# Side-chain replacements in a minibinder against a Halorubrum DUF7344 protein

The target is a DUF7344 domain-containing protein from an unclassified Halorubrum.

Target sequence: MALSFDPVDGDTANRDGVLAESCVYDLLASSRRRVLLRYLDRNGGRAAFADATRAVAVAEGEDPAAAPSEYKHVYVSLYQSHVPKLEQAGVVEHDREAKTLALTERAAPLFAHLELELVPPARRRTLVSRLADRLG

Starting binder sequence: MKLLWDFLTEEEQSEVYKKFKEDGDKGMKYLFDKLASVDVDKVDKDDLENLRDGLRHMAEDLGEGESAAEIIEDKIKRL

Modelled complex:
């Protein structure tokens, strides 16, 4: 009678402090969250909430000065949905007293994935965009 | 920390999303009305204080929501 047993795969364990791939994908599914994350990164990892709101509105083709209700839309969307989702994942800290957003060290894997869309000759951004639309 | 979104039911969350996509002023009104109507028996005092503070911060930045923040403050004072 031959003994049989399952192989042990020691390489399936996640590293401490690294977001799971499915979580990374979910956080990056929203265009507003991607714009917000890029804005924070370009500003040294920290920005005023109002400036981040303005940057997202501009990226969506809105002029906040010409459309004040659209600024309020983006503000509330970030405050109520997108920032809390990033906070829950531990990638952003929101100091509500100072009214600032800051990236944490847990955000690093998101930026590795965001930089993959900068590969121009493969048109990989189109494939990623279609996948994000299906999930968003 | 309880997030502002977590004070809404799933149905209310869906309705906020829908109203913001159709008319942002309707979305803001619906949101503030529902946050002000939160059931204090389902939320501990620390979470209510966070909600009040969040509404005050939004009122400072947006010029809307002062009445919702006052309603929540009045509920806190009655605990």
């Amino acid at each position: 009678m031959a003994l049989s047993f399952d192989p042990v795969d020691g390489d399936t364990a996640n590293r401490d402090g690294v977001l799971a791939e499915s979580c990374v994908y979910d956080l990056l599914a929203s265009s507003r969250r991607r714009v917000l994350l890029r804005y924070l990164d370009r500003n040294g990892g920290r920005a005023a909430f109002a400036d981040a709101t303005r940057a997202v509105a501009v990226a969506e083709g809105e002029d906040p000065a010409a459309a004040p209700s659209e600024y309020k839309h983006v503000y509330v969307s970030l405050y109520q949905s997108h920032v809390p989702k990033l906070e829950q994942a531990g990638v952003v800290e929101h100091d509500r007293e100072a009214k600032t957003l800051a990236l944490t060290e847990r955000a690093a894997p998101l930026f590795a994935h965001l930089e993959l869309e900068l590969v121009p000759p493969a048109r990989r951004r189109t494939l990623v965009s279609r996948l994000a639309d299906r999930l968003g | 920390m309880k997030l502002l979104w977590d004070f809404l039911t799933e149905e209310e969350q869906s309705e906020v999303y829908k109203k913001f996509k159709e008319d942002g002023d309707k979305g803001m009104k619906y949101l503030f009305d529902k946050l002000a109507s939160v059931d204090v028996d389902k939320v501990d005092k620390d979470d209510l204080e966070n909600l009040r503070d969040g509404l005050r911060h939004m009122a400072e930045d947006l010029g809307e929501g002062e009445s919702a923040a006052e309603i929540i403050e009045d509920k806190i004072k009655r605990l």

Every structure and outcome described here is a computed prediction, and nothing has been measured.

## The binder's helices and N-terminal loop

Round 1. Does predicted binding go down after p.Leu4His + p.Leu35Gln + p.Met58Asn?

Result: Yes, it goes down. Hydrophobic side chains in the binder's N-terminal loop, helix 2 and helix 3 all become polar. Neither the starting binder nor this variant can be placed reliably on the target, so contacts cannot explain the drop. The starting sequence remains the working design, the best so far and the basis for the next round.

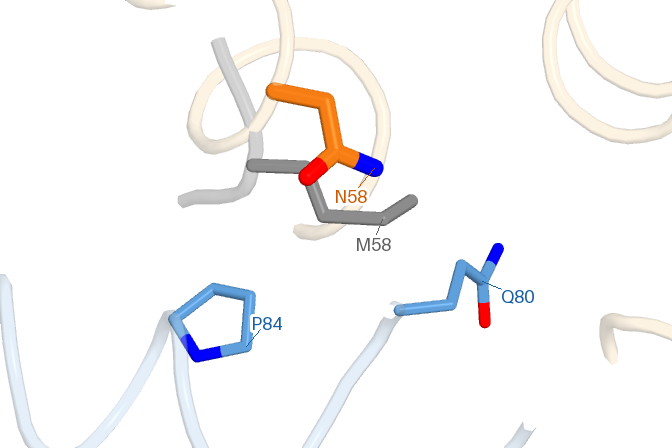
Close-up of p.Met58Asn with target Gln80 and Pro84, the old binder laid onto the new pose; in all close-ups the old side chain is gray, the new one orange and the target's residues blue. Throughout, dashed lines are the polar contacts of just the one model drawn; the discussion ignores those that don't recur across predictions.

Round 2. How does p.Leu31Val + p.Asp61Phe alter the interaction with the target?

Result: The predicted interaction is diminished. Helix 2 receives a smaller, β-branched side chain, and helix 3 trades a negative charge for an aromatic ring. The binding mode stays uncertain, leaving the cause open, and the pair is dropped.

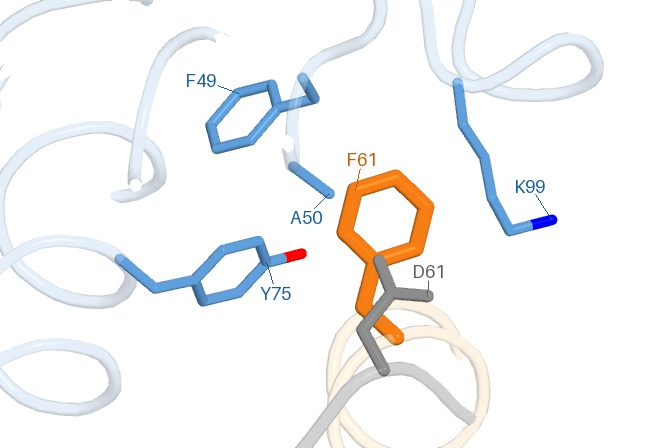
Close-up of p.Asp61Phe with target Phe49, Ala50, Tyr75 and Lys99.

Round 3. What is the expected affinity change for p.Asp25Glu?

Result: None to speak of. This helix 2 replacement keeps the negative charge and adds one methylene group. The binder still has no dependable position on the target, and Asp25 stays.

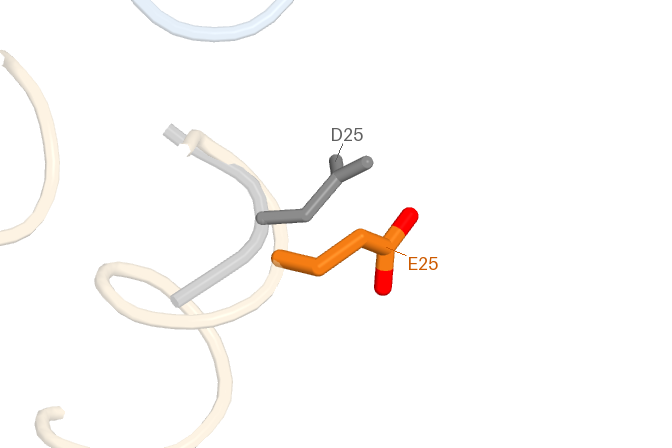
Close-up of p.Asp25Glu, the old binder laid onto the new pose, with no target residue near enough to be drawn.

Round 4. What does p.Met1Asn + p.Asp61Trp do to binding?

Result: It impairs predicted binding. The binder's first residue becomes polar, and position 61 in helix 3 takes a large indole ring. There are no trustworthy contacts to compare, and neither replacement is kept.

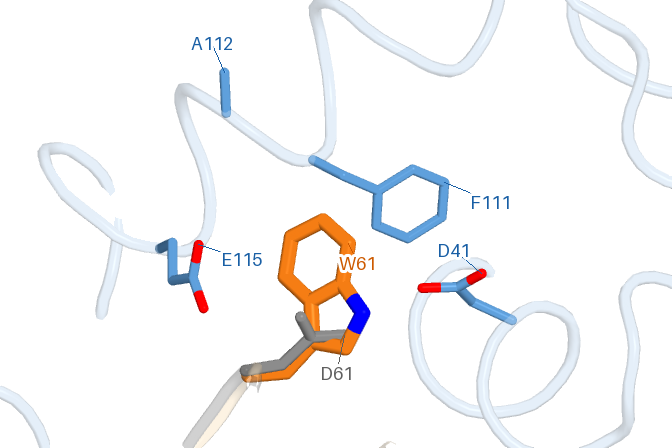
Close-up of p.Asp61Trp with target Asp41, Phe111, Ala112 and Glu115, the old binder laid onto the new pose.

Round 5. Does p.Tyr17Leu + p.Leu31Arg favour binding or disfavour it?

Result: The prediction disfavours it. Helix 1 loses an aromatic ring, while a hydrophobic position in helix 2 becomes positively charged. Either could disturb the packing of the binder's helices, but with the complex unresolved this is conjecture. The working design is unchanged.

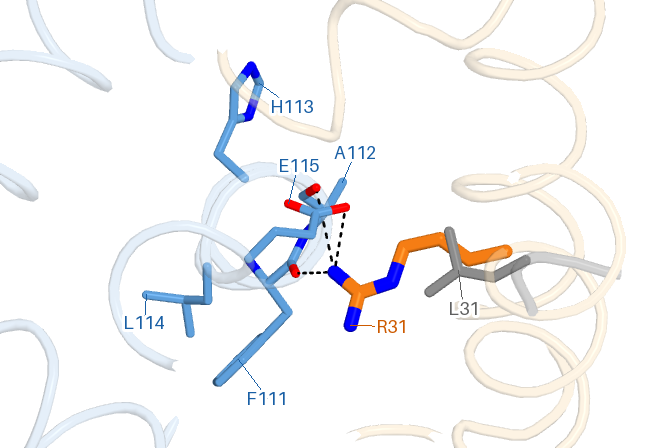
Close-up of p.Leu31Arg with target Phe111, Ala112, His113, Leu114 and Glu115, the old binder laid onto the new pose.

Round 6. True or false: would p.Gly24Leu cost the binder some of its binding?

Result: True, binding is predicted to weaken. Glycine fits tight spaces and backbone angles that leucine cannot, which may matter at this helix 2 position. No reliable model of the complex is available to check that, and Gly24 stays.

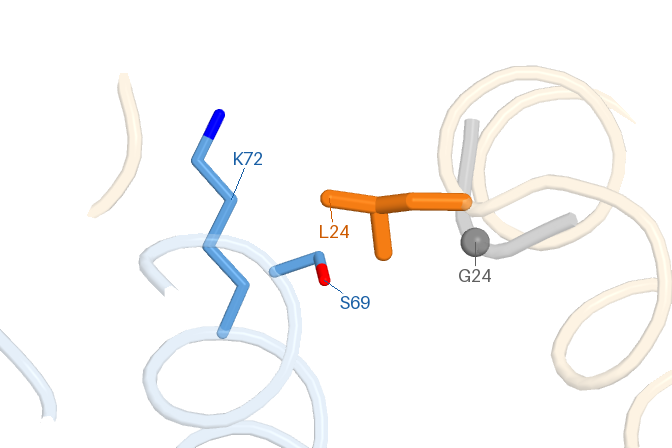
Close-up of p.Gly24Leu with target Ser69 and Lys72, the old binder laid onto the new pose.

## Helix 3 and other binder positions

Round 7. After p.Glu60Asp, does predicted binding fall?

Result: Yes, it falls. The acidic group in helix 3 keeps its charge but loses reach, and aspartate suits a helix less well than glutamate. Contacts offer no explanation, since both placements are uncertain. Glu60 is retained.

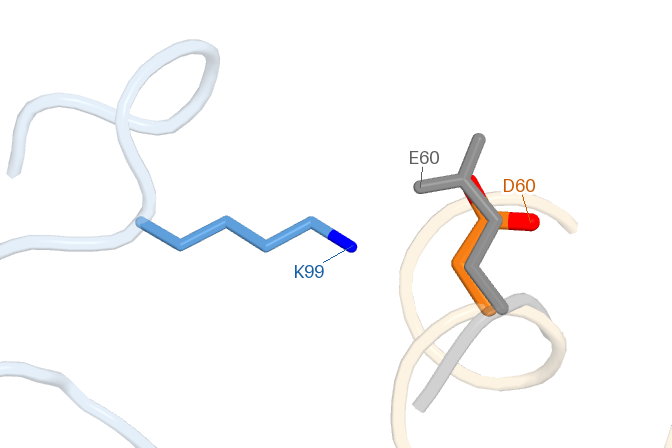
Close-up of p.Glu60Asp with target Lys99.

Round 8. How does p.His57Tyr change the interaction between binder and target?

Result: The predicted interaction is greatly enhanced, and this variant becomes the working design. The binder now settles into a well-defined position. Tyr57, in helix 3, lies against the target's Phe49, Tyr75, Tyr79, His94, Arg96 and Lys99. It hydrogen-bonds to His94 and also forms a backbone hydrogen bond with Lys99.

This replacement comes alone, so the gain belongs to it. The likely reason is that tyrosine fills a site lined with aromatic rings and long basic side chains better than the smaller histidine does, while still offering a polar tip.

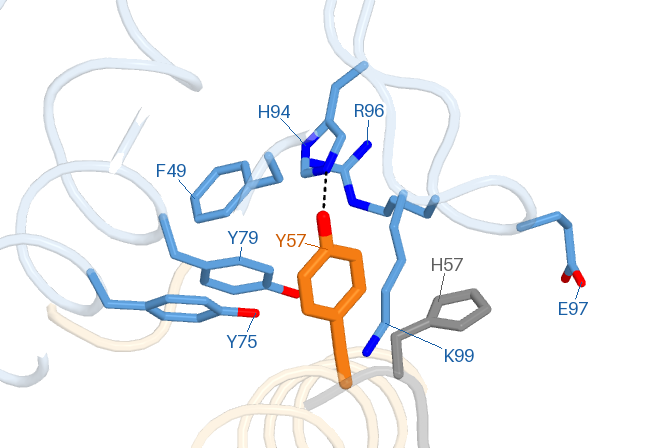
Close-up of p.His57Tyr with target Phe49, Tyr75, Tyr79, His94, Arg96, Glu97 and Lys99.

Round 9. What affinity change is expected from p.Tyr57Met + p.Leu62Gln?

Result: A large decrease. Methionine has neither the ring nor the hydroxyl that Tyr57 brings to its site. Binder Leu62, which rests on target Tyr71, Lys72 and Tyr75, gives way to a polar amide. The binding mode is no longer well defined, and either change could be responsible. Both are discarded.

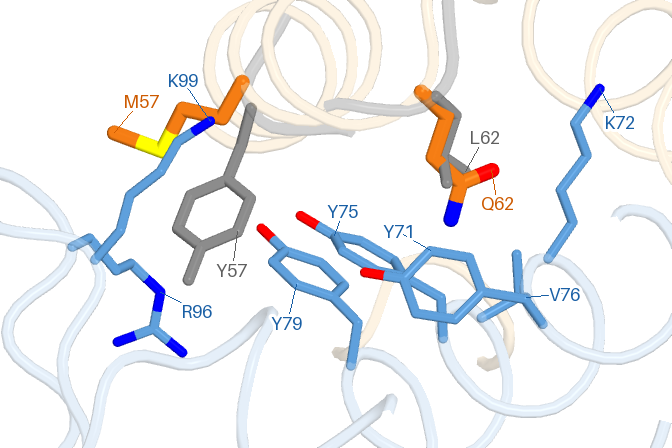
Close-up of p.Tyr57Met + p.Leu62Gln with target Tyr71, Lys72, Tyr75, Val76, Tyr79, Arg96 and Lys99, the variant laid onto the earlier design's pose.

Round 10. What effect does p.Leu3Thr + p.Tyr57His + p.Glu66Lys have on binding?

Result: It severely impairs predicted binding. In the working design, loop residue Leu3 touches target Pro84, while Glu66 in helix 4 has no lasting contact with the target. The variant cannot be docked with confidence and is set aside. Undoing the gain of round 8 is probably enough to explain this, though the other replacements may contribute.

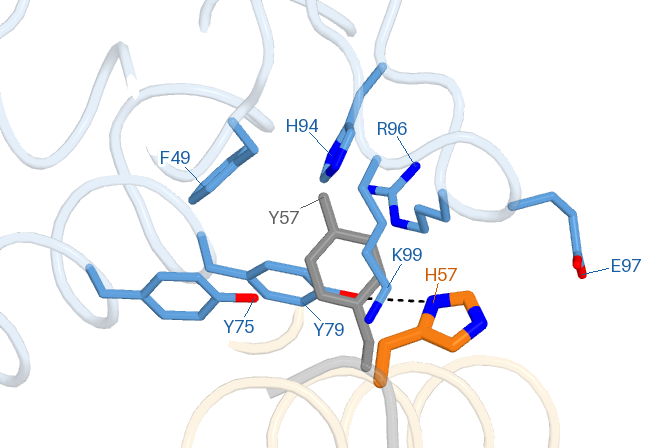
Close-up of p.Tyr57His with target Phe49, Tyr75, Tyr79, His94, Arg96, Glu97 and Lys99.

Round 11. Is binding favoured or disfavoured by p.Gly24Gln + p.Asp61Trp + p.Glu64Phe?

Result: Strongly disfavoured, by the prediction. Binder Gly24 has a backbone hydrogen bond with target Ser69. Binder Asp61 leans on and hydrogen-bonds to target Tyr75, and pairs with the charge of Lys99. Glu64, in the loop after helix 3, forms a salt bridge with target Lys72.

Aromatic rings cannot replace those salt bridges, and glutamine may crowd the backbone contact. The variant has no reliable placement, the causes cannot be separated, and the working design stands.

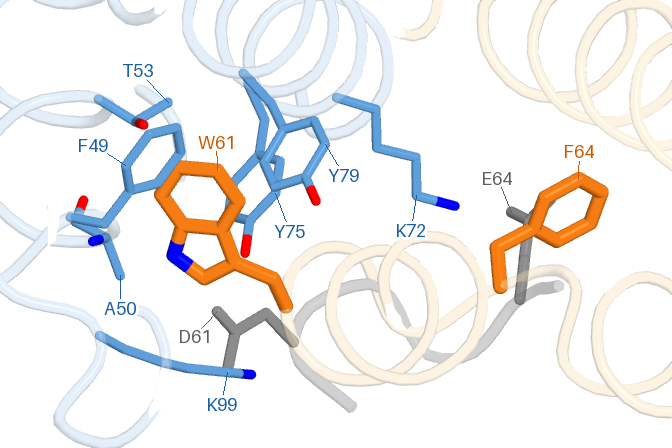
Close-up of p.Asp61Trp + p.Glu64Phe with target Phe49, Ala50, Thr53, Lys72, Tyr75, Tyr79 and Lys99, the variant laid onto the earlier design's pose.

Round 12. True or false: does p.Leu4Gln + p.Leu62Glu cost the binder some binding?

Result: True, much of the predicted binding is lost. Binder Leu4 sits against target Tyr79 and Gln80, with a backbone hydrogen bond to Gln80, and Leu62 covers target Tyr71, Lys72 and Tyr75. Both side chains become polar, and the arrangement of the complex turns uncertain. Although glutamate could in principle pair with Lys72, this result and round 9 are consistent with position 62 needing a nonpolar surface. Both leucines stay.

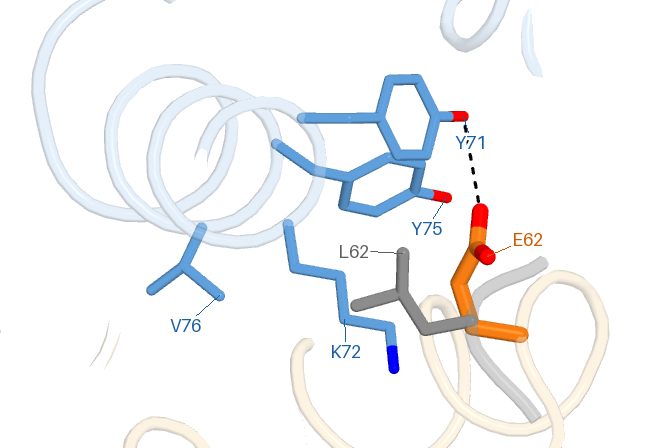
Close-up of p.Leu62Glu with target Tyr71, Lys72, Tyr75 and Val76.

Round 13. Does p.Leu62Phe bring predicted binding down?

Result: No, it stays about level. Phe62 meets the same target residues as leucine, namely Tyr71, Lys72 and Tyr75, and binder Phe20 picks up a contact with target Val76. The site seems to accept either hydrophobic side chain, with no clear reward for the ring in this background. The working design keeps Leu62.

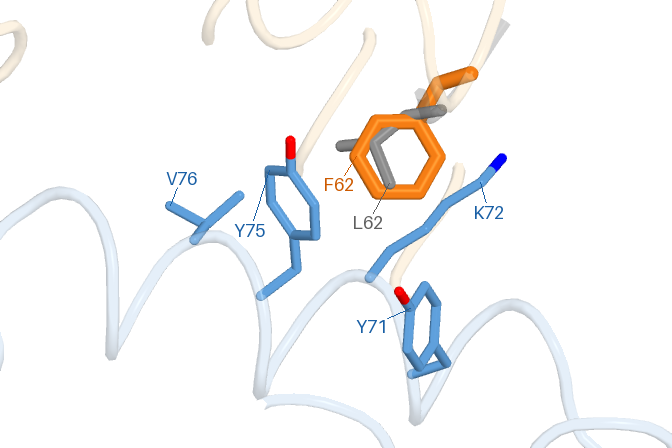
Close-up of p.Leu62Phe with target Tyr71, Lys72, Tyr75 and Val76.

## Around the target's Lys72, Val76 and Lys99

Round 14. How is the interaction altered by p.Leu4Phe + p.Met28Val + p.Met58Trp?

Result: The predicted interaction is enhanced, and all three replacements enter the working design. Phe4 keeps the packing and backbone hydrogen bond with target Gln80 but lacks leucine's contact with Tyr79. In helix 2, the shorter Val28 still touches target Lys72 but no longer reaches Val76. In helix 3, Trp58 adds target Val76 to the Tyr75 and Tyr79 that methionine covers.

Elsewhere, binder Leu3 gains contact with target Gln80, and binder Phe20 gains contact with Val76 and a backbone hydrogen bond with His73. Binder Trp5 loses its backbone hydrogen bond with Gln80, and Tyr57 moves off Tyr75. Better hydrophobic coverage around Val76 may explain the net gain, but no single replacement can be credited.

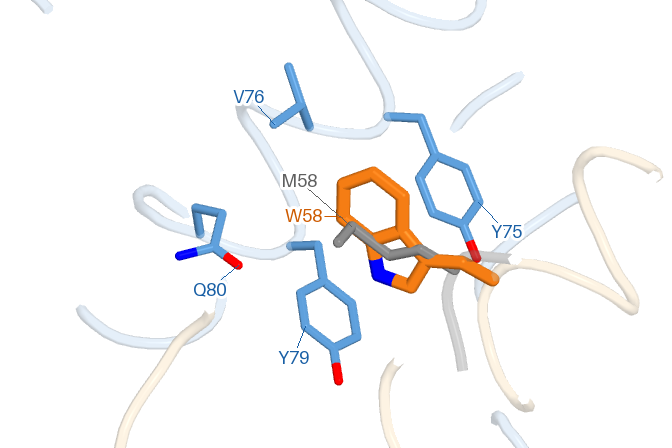
Close-up of p.Met58Trp with target Tyr75, Val76, Tyr79 and Gln80.

Round 15. What is the expected change in affinity for p.Tyr57His + p.Asp61Asn?

Result: A steep decrease. Histidine again displaces the tyrosine that lies among target Phe49, Tyr79, His94, Arg96 and Lys99. Asn61 could still hydrogen-bond to target Tyr75, as aspartate does, but has no charge for the salt bridge with Lys99. The variant loses its defined position and is dropped. Round 8 points to position 57 as a likely cause, leaving the cost of Asn61 unknown.

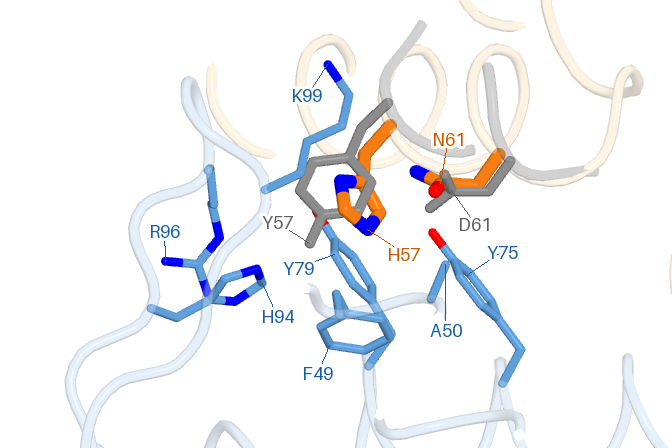
Close-up of p.Tyr57His + p.Asp61Asn with target Phe49, Ala50, Tyr75, Tyr79, His94, Arg96 and Lys99.

Round 16. What does p.Leu3Asp + p.Phe4Met + p.Phe20Tyr do to the binder's binding?

Result: It sharply impairs predicted binding. In the binder's loop, Leu3 rests on target Gln80 and Pro84, and Phe4 on Gln80. In helix 1, Phe20 lies against target His73 and Val76. The replacements put a charge, a flexible chain and a hydroxyl at these packing positions, and any of them might spoil the fit. No dependable model of the complex emerges, and none is carried forward.

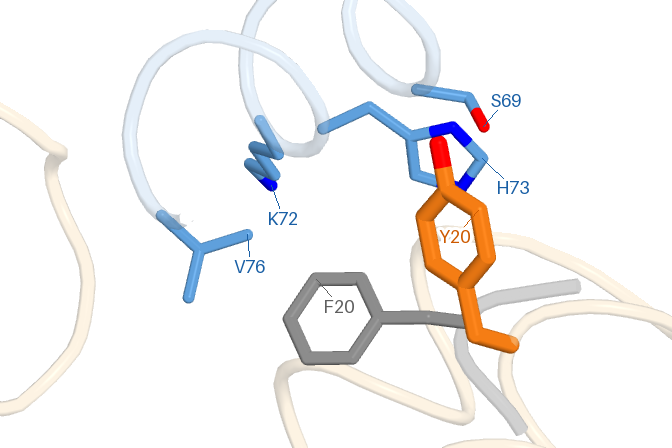
Close-up of p.Phe20Tyr with target Ser69, Lys72, His73 and Val76, the variant laid onto the earlier design's pose.

Round 17. Does p.Glu60His + p.Glu64Lys work for binding or against it?

Result: Heavily against it, according to the prediction. Binder Glu60 forms a salt bridge with target Lys99, and Glu64 with Lys72. Histidine removes one negative charge, and lysine reverses the other beside a positive partner. Lost attraction and added repulsion plausibly explain why the binder no longer docks convincingly, though their shares are unknown. Both glutamates stay.

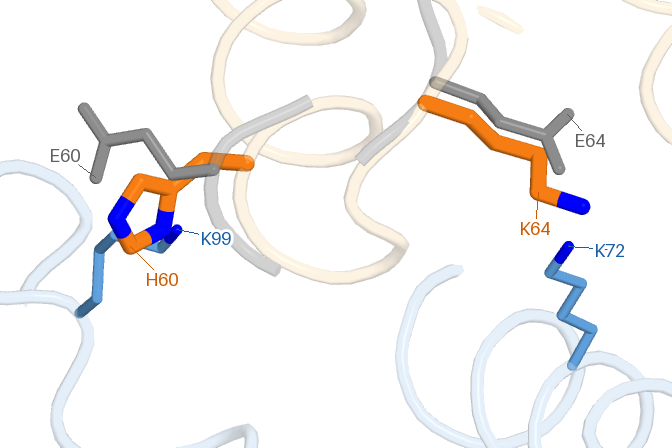
Close-up of p.Glu60His + p.Glu64Lys with target Lys72 and Lys99, the variant laid onto the earlier design's pose.

Round 18. True or false: would p.Trp58Leu + p.Leu62Phe take away some binding?

Result: False; predicted binding rises greatly, and the pair joins the working design. Leu58 reaches the same target residues as tryptophan, Tyr75, Val76 and Tyr79, with much less bulk. Phe62 adds target Val76 to the Tyr71, Lys72 and Tyr75 that leucine touches.

The binder also shifts on the target. Its Phe4 now meets Val76 and Tyr79, and Trp5 regains the backbone hydrogen bond with Gln80. In exchange, binder Met1 leaves target Arg96, Leu3 leaves Pro84, and Phe20 loses its backbone hydrogen bond with His73.

Positions 58 and 62 lie a helical turn apart, so shrinking one may make room for a ring at the other. That would fit the neutral showing of Phe62 beside Met58 in round 13. However, the background has changed since then, and Leu58 has not been tried alone.

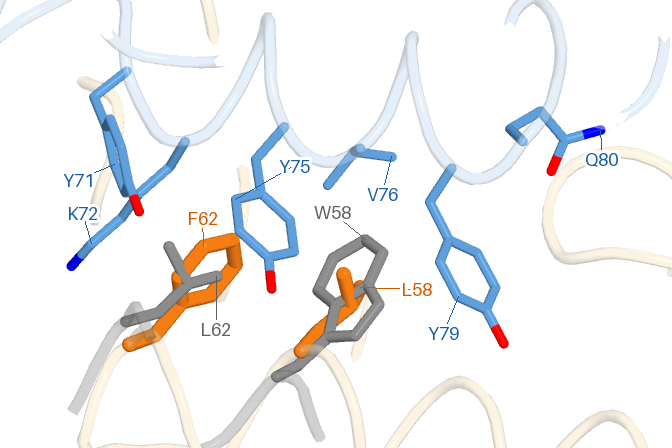
Close-up of p.Trp58Leu + p.Leu62Phe with target Tyr71, Lys72, Tyr75, Val76, Tyr79 and Gln80.

Round 19. Is predicted binding lower after p.Leu3Lys + p.Tyr57Met + p.Leu79Ala?

Result: Yes, far lower. Binder Leu3, which lies against target Gln80, becomes charged, while the binder's C-terminal Leu79 has no persistent target contact to lose. Met57 cannot supply tyrosine's aromatic packing or its hydrogen bond to target His94, making it the likeliest culprit, though it is not tested alone. The variant's placement is unreliable, and the working design is unchanged.

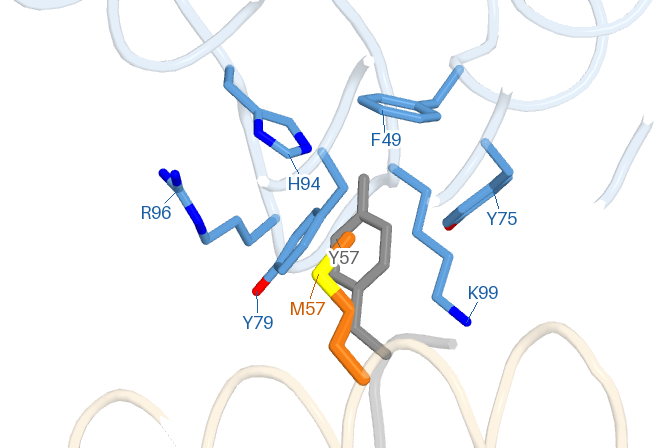
Close-up of p.Tyr57Met with target Phe49, Tyr75, Tyr79, His94, Arg96 and Lys99.

## The whole interface

The best design overall comes from round 18 and differs from the start by p.Leu4Phe + p.Met28Val + p.His57Tyr + p.Met58Leu + p.Leu62Phe. It is predicted to bind far better than the starting binder, with a confidently modelled interface.

Final binder sequence: MKLFWDFLTEEEQSEVYKKFKEDGDKGVKYLFDKLASVDVDKVDKDDLENLRDGLRYLAEDFGEGESAAEIIEDKIKRL

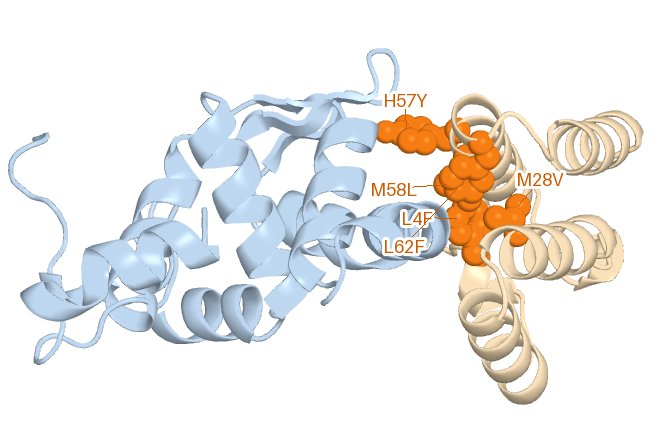
The whole final complex, with the target pale blue, the binder pale orange and the side chains that differ from the start as orange spheres.

What does this target want from a binder?

The predictions most clearly favour tyrosine at binder position 57, packed among target Phe49, Tyr75, Tyr79, His94, Arg96 and Lys99 and hydrogen-bonded to His94.

They next favour hydrophobic cover for the target helix that carries Tyr71, Lys72, Tyr75, Val76 and Tyr79. Binder Leu58 with Phe62 is the best pairing tried, so matched sizes appear to matter more than sheer bulk. Binder Tyr17, Phe20, Val28 and Leu31 extend the cover across target Lys72, His73 and Val76. In the N-terminal loop, Leu3, Phe4 and Trp5 gather around target Gln80, the latter two also forming backbone hydrogen bonds with it.

Around this core, the models favour complementary charges: binder Glu60 with target Lys99, Asp25 and Glu64 with Lys72, and Lys21 with Glu70. Binder Asp61 ends up against target Tyr71 and Tyr75, hydrogen-bonded to Tyr71.

The predictions argue against histidine or methionine at binder position 57, polar or charged side chains at 3, 4 and 62, larger residues at 24, and removing the acids at 60, 61 and 64. Most of these warnings come from combined replacements, so they are less certain than the preference for tyrosine over histidine at 57.